A binder that lies against exposed β-strands must cover nonpolar side chains and satisfy backbone polar groups while accommodating the charges around them. The site considered here, on the octopus protein Partner of bursicon-like, poses this problem with strands that mix aliphatic, acidic and basic residues, next to a loop rich in aromatic rings. The binder is an 86-residue helical miniprotein that presents its second and third helices to this surface.

Target sequence: MHILSSLLVLLASLHHISSQDCQTLRSEINVNKYVNTVYRGRHVEVRCTGRLALNKCEGTCWSYESPSVTDPRGFKKKCNCCREKKLVSRNIVLDECYDSVTGTYLHGLYPTISIKEPIQCVCRECASFI

Starting binder sequence: MSKEKFKELAKEARKILREYKKNGEFSSELVEDALDFLDFLENIYLGGNEELALDVFGSYLEIVKRKNGKKVPEALLIFYEKLKNN

Structure prediction before any mutation:
Amino acid sequence: MHILSSLLVLLASLHHISSQDCQTLRSEINVNKYVNTVYRGRHVEVRCTGRLALNKCEGTCWSYESPSVTDPRGFKKKCNCCREKKLVSRNIVLDECYDSVTGTYLHGLYPTISIKEPIQCVCRECASFI
Amino acid sequence: MSKEKFKELAKEARKILREYKKNGEFSSELVEDALDFLDFLENIYLGGNEELALDVFGSYLEIVKRKNGKKVPEALLIFYEKLKNN
């Protein structure tokens, strides 16, 4: 009876350690974009800014590393990251544009940026390093 | 939609935006910015990039919403919905 109770407690404790939780979450980011353009007949460098609501991938994924006599590196590794499974492209305008030298606000400029935003996130192998 | 219909809707939106300025419903700064934006939008749409124009319009409306306590001029919303549903 005591041996079975101890094993159940140990197994419950082990289950508590290993959970995956990878989600697509909404967040806000600040963007700065520098553009060289012609504004009213003059060449200017323009700094445009904005706050954007974008999806991100966030969460925990199961990973391990253990000693191995058969692995050439001496360790067996598996690393999983919460990363995009599916991306969509979005076109976004910025509307707060300033001459980067003078700091003057420049009206009527709406530079467009194209970004890729995750719409589905999954635990999968982390990007390899070369 | 046709370029003629787009111009008609844009003209109506501009007219209403100018009335907002006259009656004080929205600030002069917001109205003038929206009018400048509609010029920009029209150049994209009439230049043939209708899909980009719709994306850009939606992005602009989010900016207006953020800056003005989630109040967006109805004239812009009506114009956007007509473009989106066409």

All structures described here are computed, as is every verdict on whether a mutation helps, harms or leaves binding alone; nothing is measured. Each step mutates the incumbent, the best design so far, and is compared with it.

The first step combines Asp36Leu, Ser59Asp and Lys67Gly. On the binder's helix 2, Asp36 rests against target Gly108. On helix 3, Ser59 touches target Ile92 and hydrogen-bonds to the backbone of Val93, while Lys67 forms salt bridges with target Asp95 and Glu96. The modelled interaction gets much weaker, and no reliable binding mode emerges. Losing the salt bridges and pressing a carboxylate against a strand could both be costly, but their effects cannot be separated.

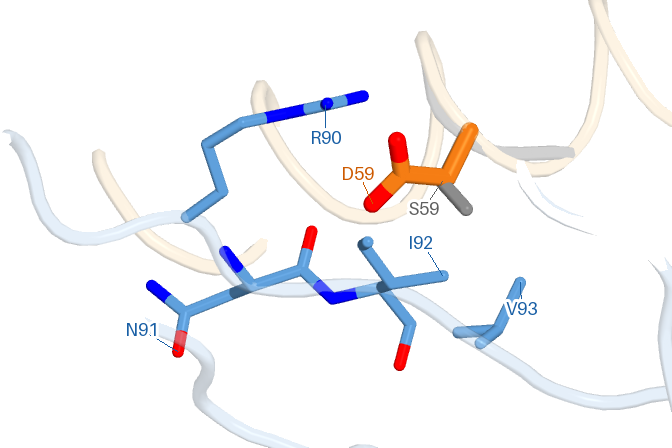
Ser59Asp overlaid on the incumbent's pose near target Arg90, Asn91, Ile92 and Val93, with the old side chain gray, the new one orange and the target's residues blue. Dashes in these pictures mark polar contacts in a single prediction; only those that persist from model to model count as bonds in the text.

Ser59Leu, Arg66Tyr and Lys67Tyr follow, all on helix 3. Besides the serine's hydrogen bond and the lysine's salt bridges, they affect Arg66, which sits near the like charge of target Arg51. Predicted affinity falls sharply, and the binder's placement becomes uncertain. Any relief of repulsion is apparently outweighed, perhaps because leucine cannot hydrogen-bond to the strand and tyrosine offers the acidic pair no countercharge.

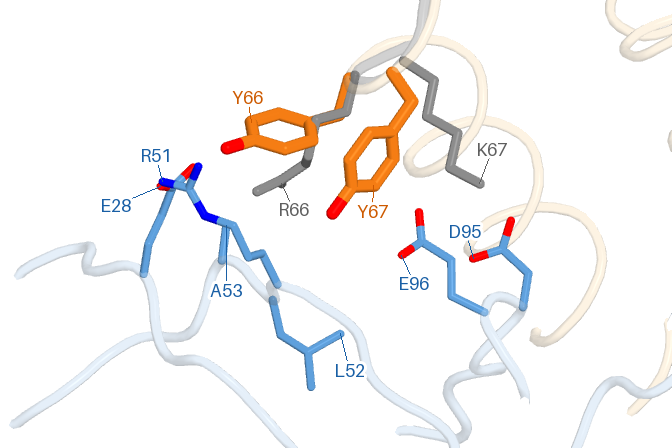
Lys67Tyr and Arg66Tyr overlaid on the incumbent's pose, with target Glu28, Arg51, Leu52, Ala53, Asp95 and Glu96.

Asp33Glu lengthens an acidic side chain on helix 2. The aspartate lies close to target Asp95 and hydrogen-bonds with target Tyr110, both through the backbone and otherwise. The mutation is expected to reduce affinity. Glu33 keeps only the backbone bond, so the extra methylene probably spoils a polar contact while leaving a negative charge in an acidic neighbourhood.

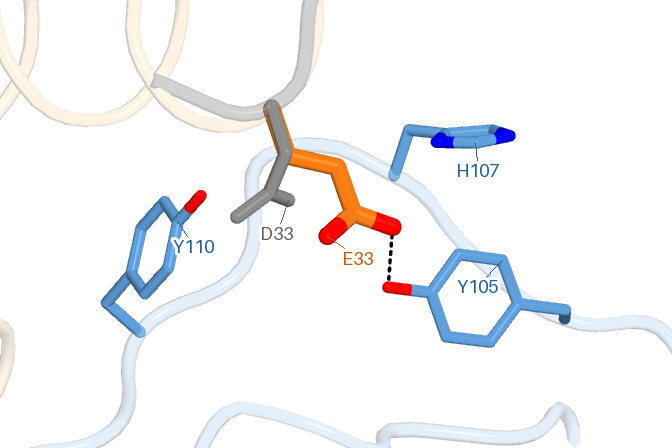
Asp33Glu beside target Tyr105, His107 and Tyr110.

Phe37Met and Phe40His together replace the helix 2 phenylalanines that lie against target Tyr110. The modelled interaction weakens greatly, leaving no dependable structure of the complex. A flexible thioether and a polar imidazole plausibly make a poorer seat for the tyrosine ring, although either could be chiefly responsible.

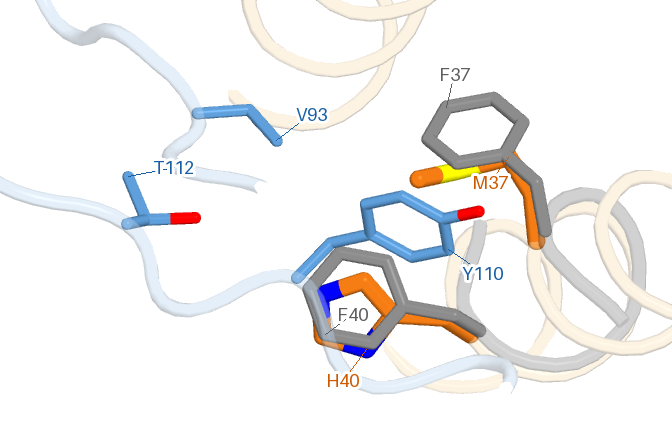
Phe40His and Phe37Met with target Val93, Tyr110 and Thr112.

Phe40Trp and Lys67Arg preserve chemical class, one at the contact with target Tyr110 and the other at the salt bridges to Asp95 and Glu96. A large loss of affinity is predicted, and the binder finds no settled position. The indole may be too bulky, or the guanidinium may fit the acids less well than an amine does.

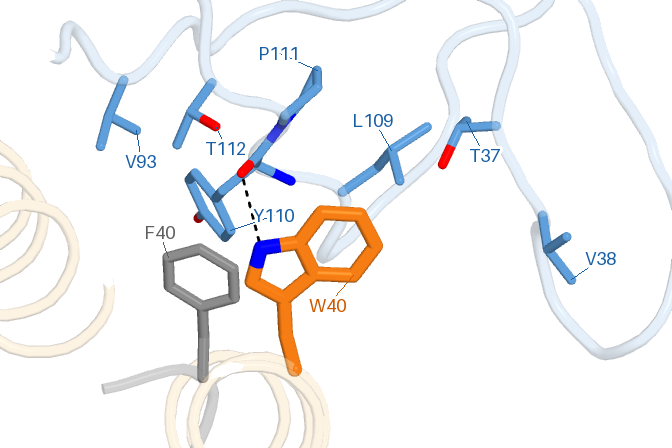
Phe40Trp among target Thr37, Val38, Val93, Leu109, Tyr110, Pro111 and Thr112.

Asp33Lys reverses the charge of the residue that neighbours target Asp95 and hydrogen-bonds to Tyr110. The modelled interaction gets stronger, and this variant becomes the incumbent. Lys33 retains the backbone bond to Tyr110, lies against target Tyr105 and forms a salt bridge with Glu96. Elsewhere, binder Asp36 gains a hydrogen bond to target His107, and binder Asp55 settles against Asn91. Lysine seems to suit the position because it exchanges repulsion for attraction while its methylenes cover an aromatic ring.

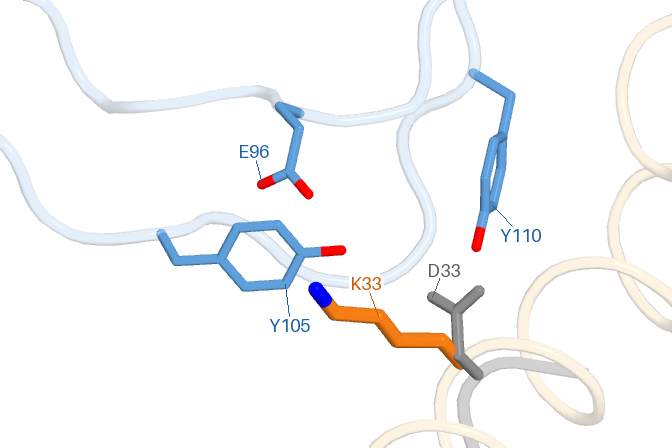
Asp33Lys with target Glu96, Tyr105 and Tyr110.

The next step pairs Asp55Tyr with Arg66Tyr. In the new incumbent, Asp55 touches and hydrogen-bonds to target Asn91, and Arg66 forms a salt bridge with target Glu28. The pair is expected to reduce affinity severely, and no trustworthy pose results. Large rings may fit poorly along this face of helix 3, and they also displace the side chains that made those polar contacts.

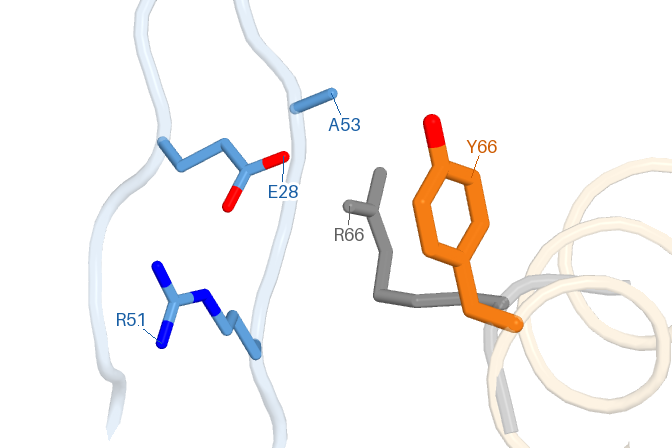
Arg66Tyr overlaid on the incumbent's pose near target Glu28, Arg51 and Ala53.

Lys33Leu substitutes a purely hydrophobic side chain for the lysine that reaches target Glu96 and Tyr105. Computed binding is far weaker, with no well-defined complex. Because this mutation stands alone, it suggests that nonpolar surface is insufficient here. Leucine supplies neither the charge of lysine nor the side-chain hydrogen bonding available to aspartate.

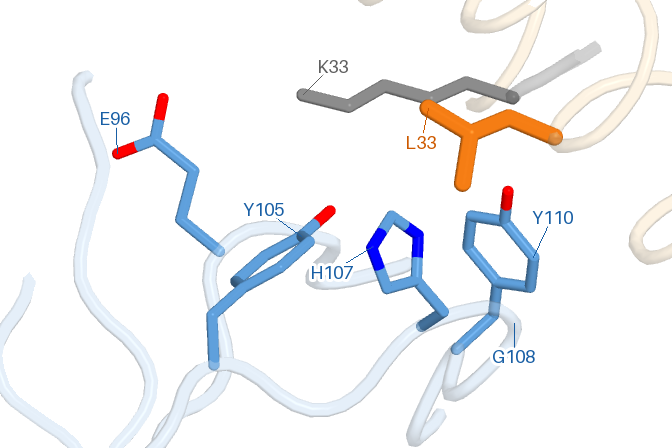
Lys33Leu near target Glu96, Tyr105, His107, Gly108 and Tyr110.

Asp36Tyr, Val56Leu and Tyr60Val alter both contacting helices. Asp36 hydrogen-bonds to target His107, Val56 rests on target Val93, and Tyr60 leans on target Tyr110. The modelled interaction again becomes much weaker, and the binder cannot be placed with confidence. Enlarging two side chains while shrinking a third probably upsets the fit, though no single culprit can be named.

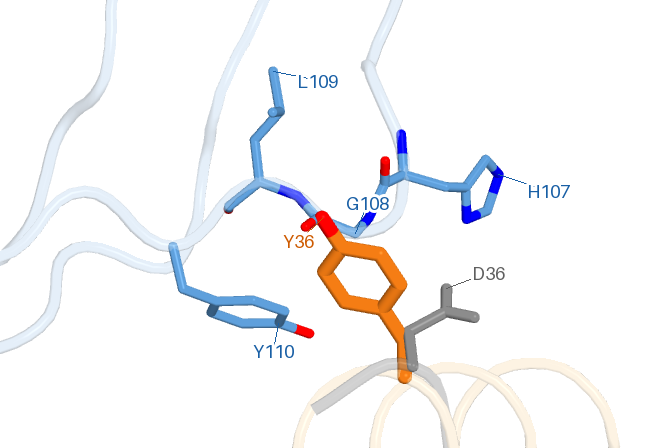
Asp36Tyr overlaid on the incumbent's pose beside target His107, Gly108, Leu109 and Tyr110.

Phe40Val and Arg66Ile place β-branched residues where a ring meets target Tyr110 and an arginine pairs with target Glu28. Together they are expected to enhance affinity, and both are carried forward. Val40 still touches Tyr110, and Ile66 lies against target Glu28 and Leu52. Binder Val56 now reaches target Thr112, and binder Glu62 forms a salt bridge with Arg26, although the links from Lys33 to Glu96 and from Asp36 to His107 disappear. Isoleucine may help by covering nonpolar surface without bringing a positive charge near target Arg51, but this step does not isolate it.

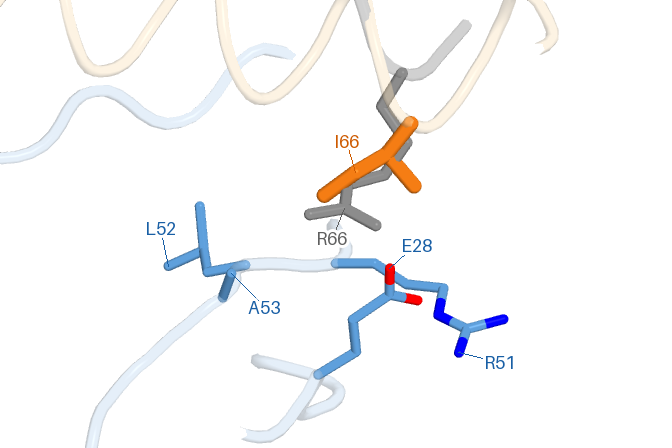
Arg66Ile with target Glu28, Arg51, Leu52 and Ala53.

Val40Phe restores the ring at the contact with target Tyr110, accompanied by Ile44Val at a helix 2 position with no persistent target contact. Predicted affinity is essentially unchanged, so the incumbent stays. Phe40 touches Tyr110, and Val44 remains away from the target. The links from Lys33 to Glu96 and from Asp36 to His107 return, while Asp36 leaves target Gly108. Position 40 thus appears to accept either residue, which points to Ile66 as the likelier source of the preceding gain.

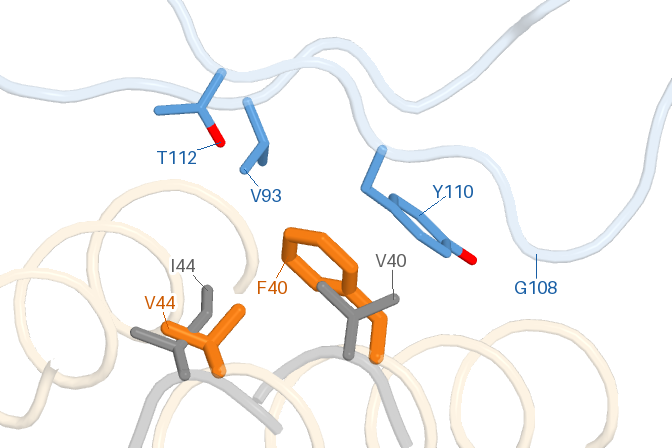
Val40Phe and Ile44Val, with target Val93, Gly108, Tyr110 and Thr112.

Asp55Lys and Ile66Asp change the charges on helix 3, where Asp55 hydrogen-bonds to target Asn91 and Ile66 covers Glu28 and Leu52. The result is a steep drop in modelled binding, without a credible pose. An aspartate at 66 would face the like charge of Glu28 and cover little of the leucine, and a lysine at 55 may be unable to reproduce the bond to Asn91.

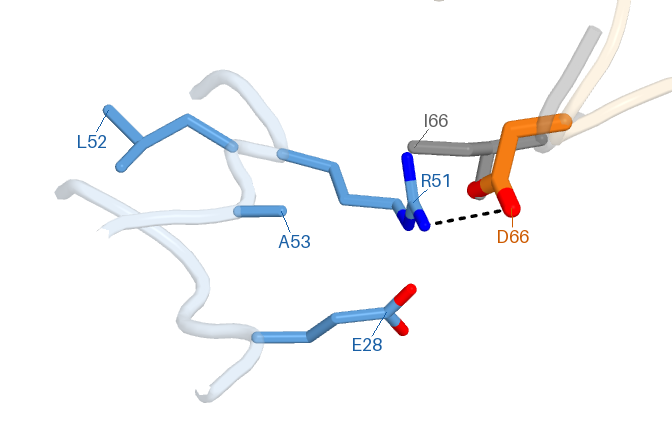
Ile66Asp near target Glu28, Arg51, Leu52 and Ala53.

Val40Phe is then tried with Ile63Ala and Ile78Ala. Val40 touches target Tyr110, and Ile63 on helix 3 contacts target Leu52, Val93 and Asp95, whereas Ile78 on helix 4 has no steady partner on the target. The modelled interaction strengthens, and all three mutations enter the incumbent. Phe40 stays on Tyr110, Ala63 now touches target Arg51, and Ala78 remains outside the interface. Lys33 regains Glu96 but loses its backbone bond to Tyr110. Asp36 trades packing on Gly108 for a hydrogen bond to its backbone and contact with His107, and Val56 leaves Thr112. A smaller residue at 63 may let helix 3 settle better against the strands, although the credit cannot be divided among the mutations.

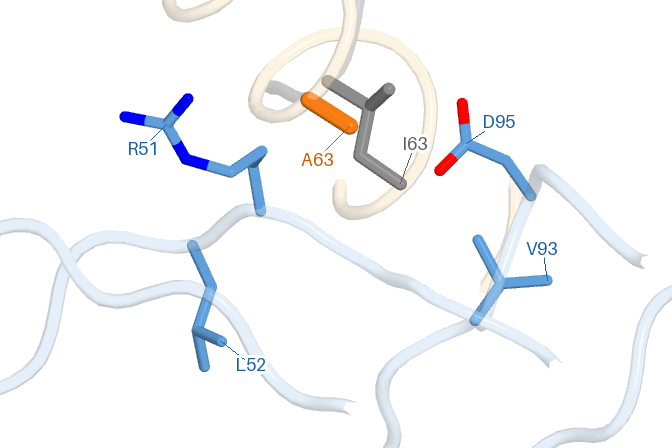
Ile63Ala with target Arg51, Leu52, Val93 and Asp95.

Ile44Val, now alone, trims a helix 2 residue that has no regular contact with the target. The computed interaction holds about level, and the mutation is not kept. Val44 likewise stays out of the interface, so the missing methyl group presumably matters little.

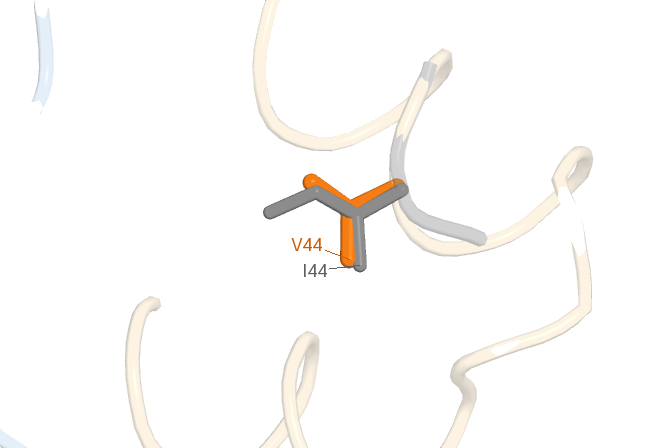
Ile44Val, with no target residue close enough to be drawn.

Glu32Asp on helix 2 is combined with Asn86Ser at the binder's C-terminus, and neither original residue engages the target steadily. No appreciable change in affinity is predicted, and the incumbent stands. The replacements also lie outside the interface, though Lys33 recovers its backbone bond to target Tyr110.

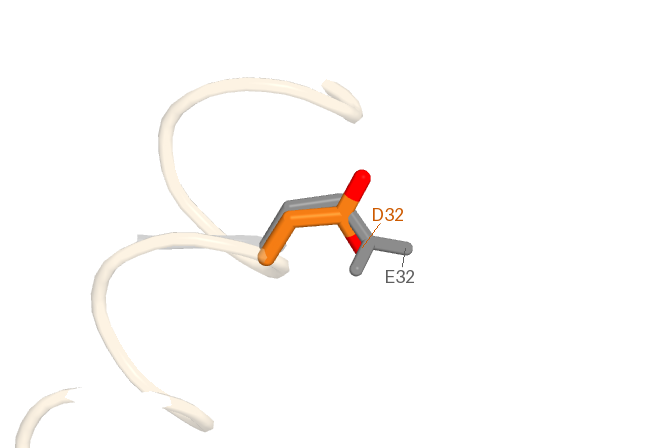
Glu32Asp, shown from the paired mutation, with no target residue near enough to draw.

Glu32Asp by itself shortens the same noncontacting side chain and preserves its charge. Modelled binding is again about the same, and the mutation is set aside. The backbone bond between Lys33 and Tyr110 reappears here too, suggesting that it adds little on its own.

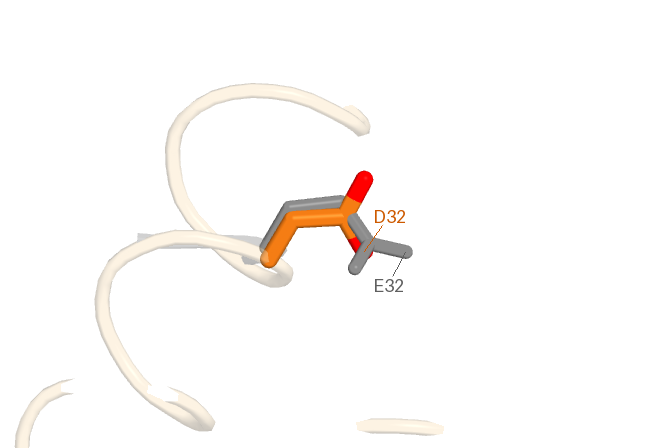
Glu32Asp alone, with no target residue within drawing range.

Phe37Tyr, Ser59Tyr and Ile66Ser each introduce a hydroxyl-bearing residue. Phe37 lies against target Tyr110 and shares a backbone hydrogen bond with it, Ser59 meets target Ile92 and the Val93 backbone, and Ile66 covers target Glu28, Arg51 and Leu52. The combination is expected to reduce affinity drastically, and no convincing complex is obtained. Tyrosine may be too large for the serine's place against the strand, while serine at 66 would give up nonpolar coverage.

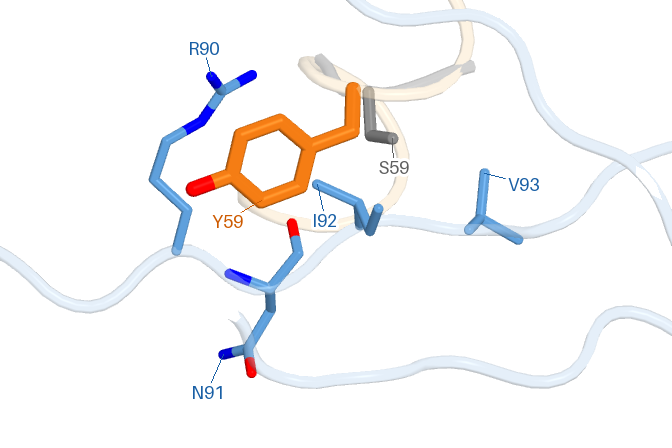
Ser59Tyr overlaid on the incumbent's pose near target Arg90, Asn91, Ile92 and Val93.

Gly47Ser adds a small side chain at a helix 2 position lacking any lasting target contact. Predicted affinity is roughly preserved, and the incumbent is retained. Ser47 finds no steady partner on the target either, which probably explains the indifference.

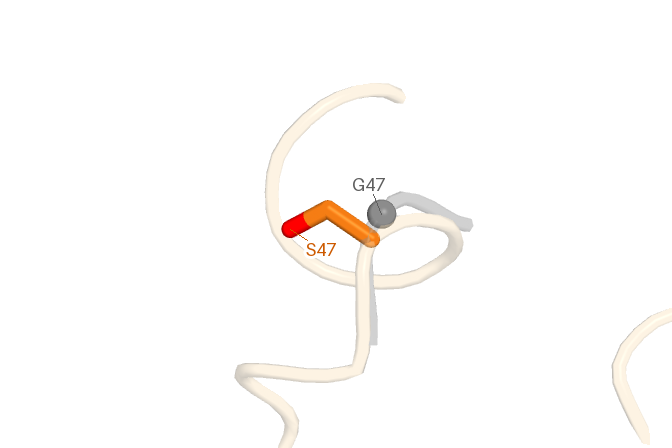
Gly47Ser, with no target residue close enough to appear.

The best design overall is therefore the one from the thirteenth step. It differs from the start by Asp33Lys, Ile63Ala, Arg66Ile and Ile78Ala, with position 40 back at phenylalanine. Its modelled interaction is far stronger than that of the starting binder, and its interface is predicted with confidence.

Final binder sequence: MSKEKFKELAKEARKILREYKKNGEFSSELVEKALDFLDFLENIYLGGNEELALDVFGSYLEAVKIKNGKKVPEALLAFYEKLKNN

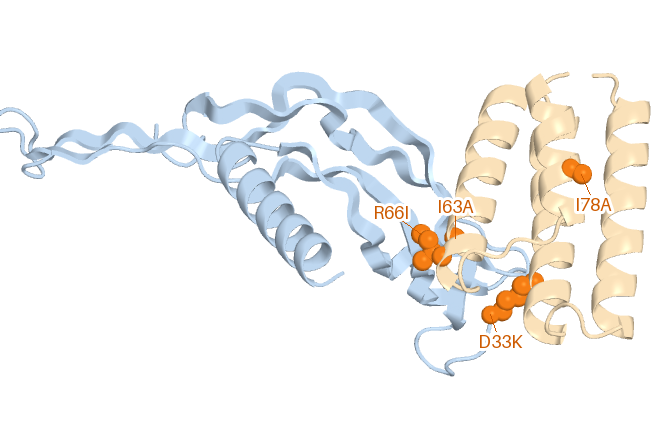
The whole final complex, with the target pale blue, the binder pale orange and the side chains that differ from the start as orange spheres.

On helix 2, the predictions favor a long, positive side chain at binder position 33, able to reach target Glu96 and lie along Tyr105. Target Tyr110 is held by Phe37, by a nonpolar residue at 40 (phenylalanine or valine), and by Asp36, which also engages His107 and the Gly108 backbone.

On helix 3, they favor compact side chains against the strands: Val56 on target Val93, Ser59 bonded to its backbone and, more tentatively, Ala63 beside Arg51. Position 66 is best served, among the residues tried, by isoleucine over target Glu28, Arg51 and Leu52. Binder Leu52 and Asp55 meet target Asn91, and Tyr60 rests on Asp95. Complementary charges complete the interface, with binder Glu62 paired to target Arg26 and Arg90, Lys67 to Asp95 and Glu96, and Lys70 to Glu28.

The clearest things to avoid are an acid or leucine at 33. The predictions also disfavor variants that replace Asp36, Phe37, Asp55, Ser59 or Lys67, put histidine or tryptophan at 40, or put tyrosine, aspartate or serine at 66, although these were only tested in combinations. Conservative changes outside the interface, at 32, 44, 47 and 86, are expected to make little difference.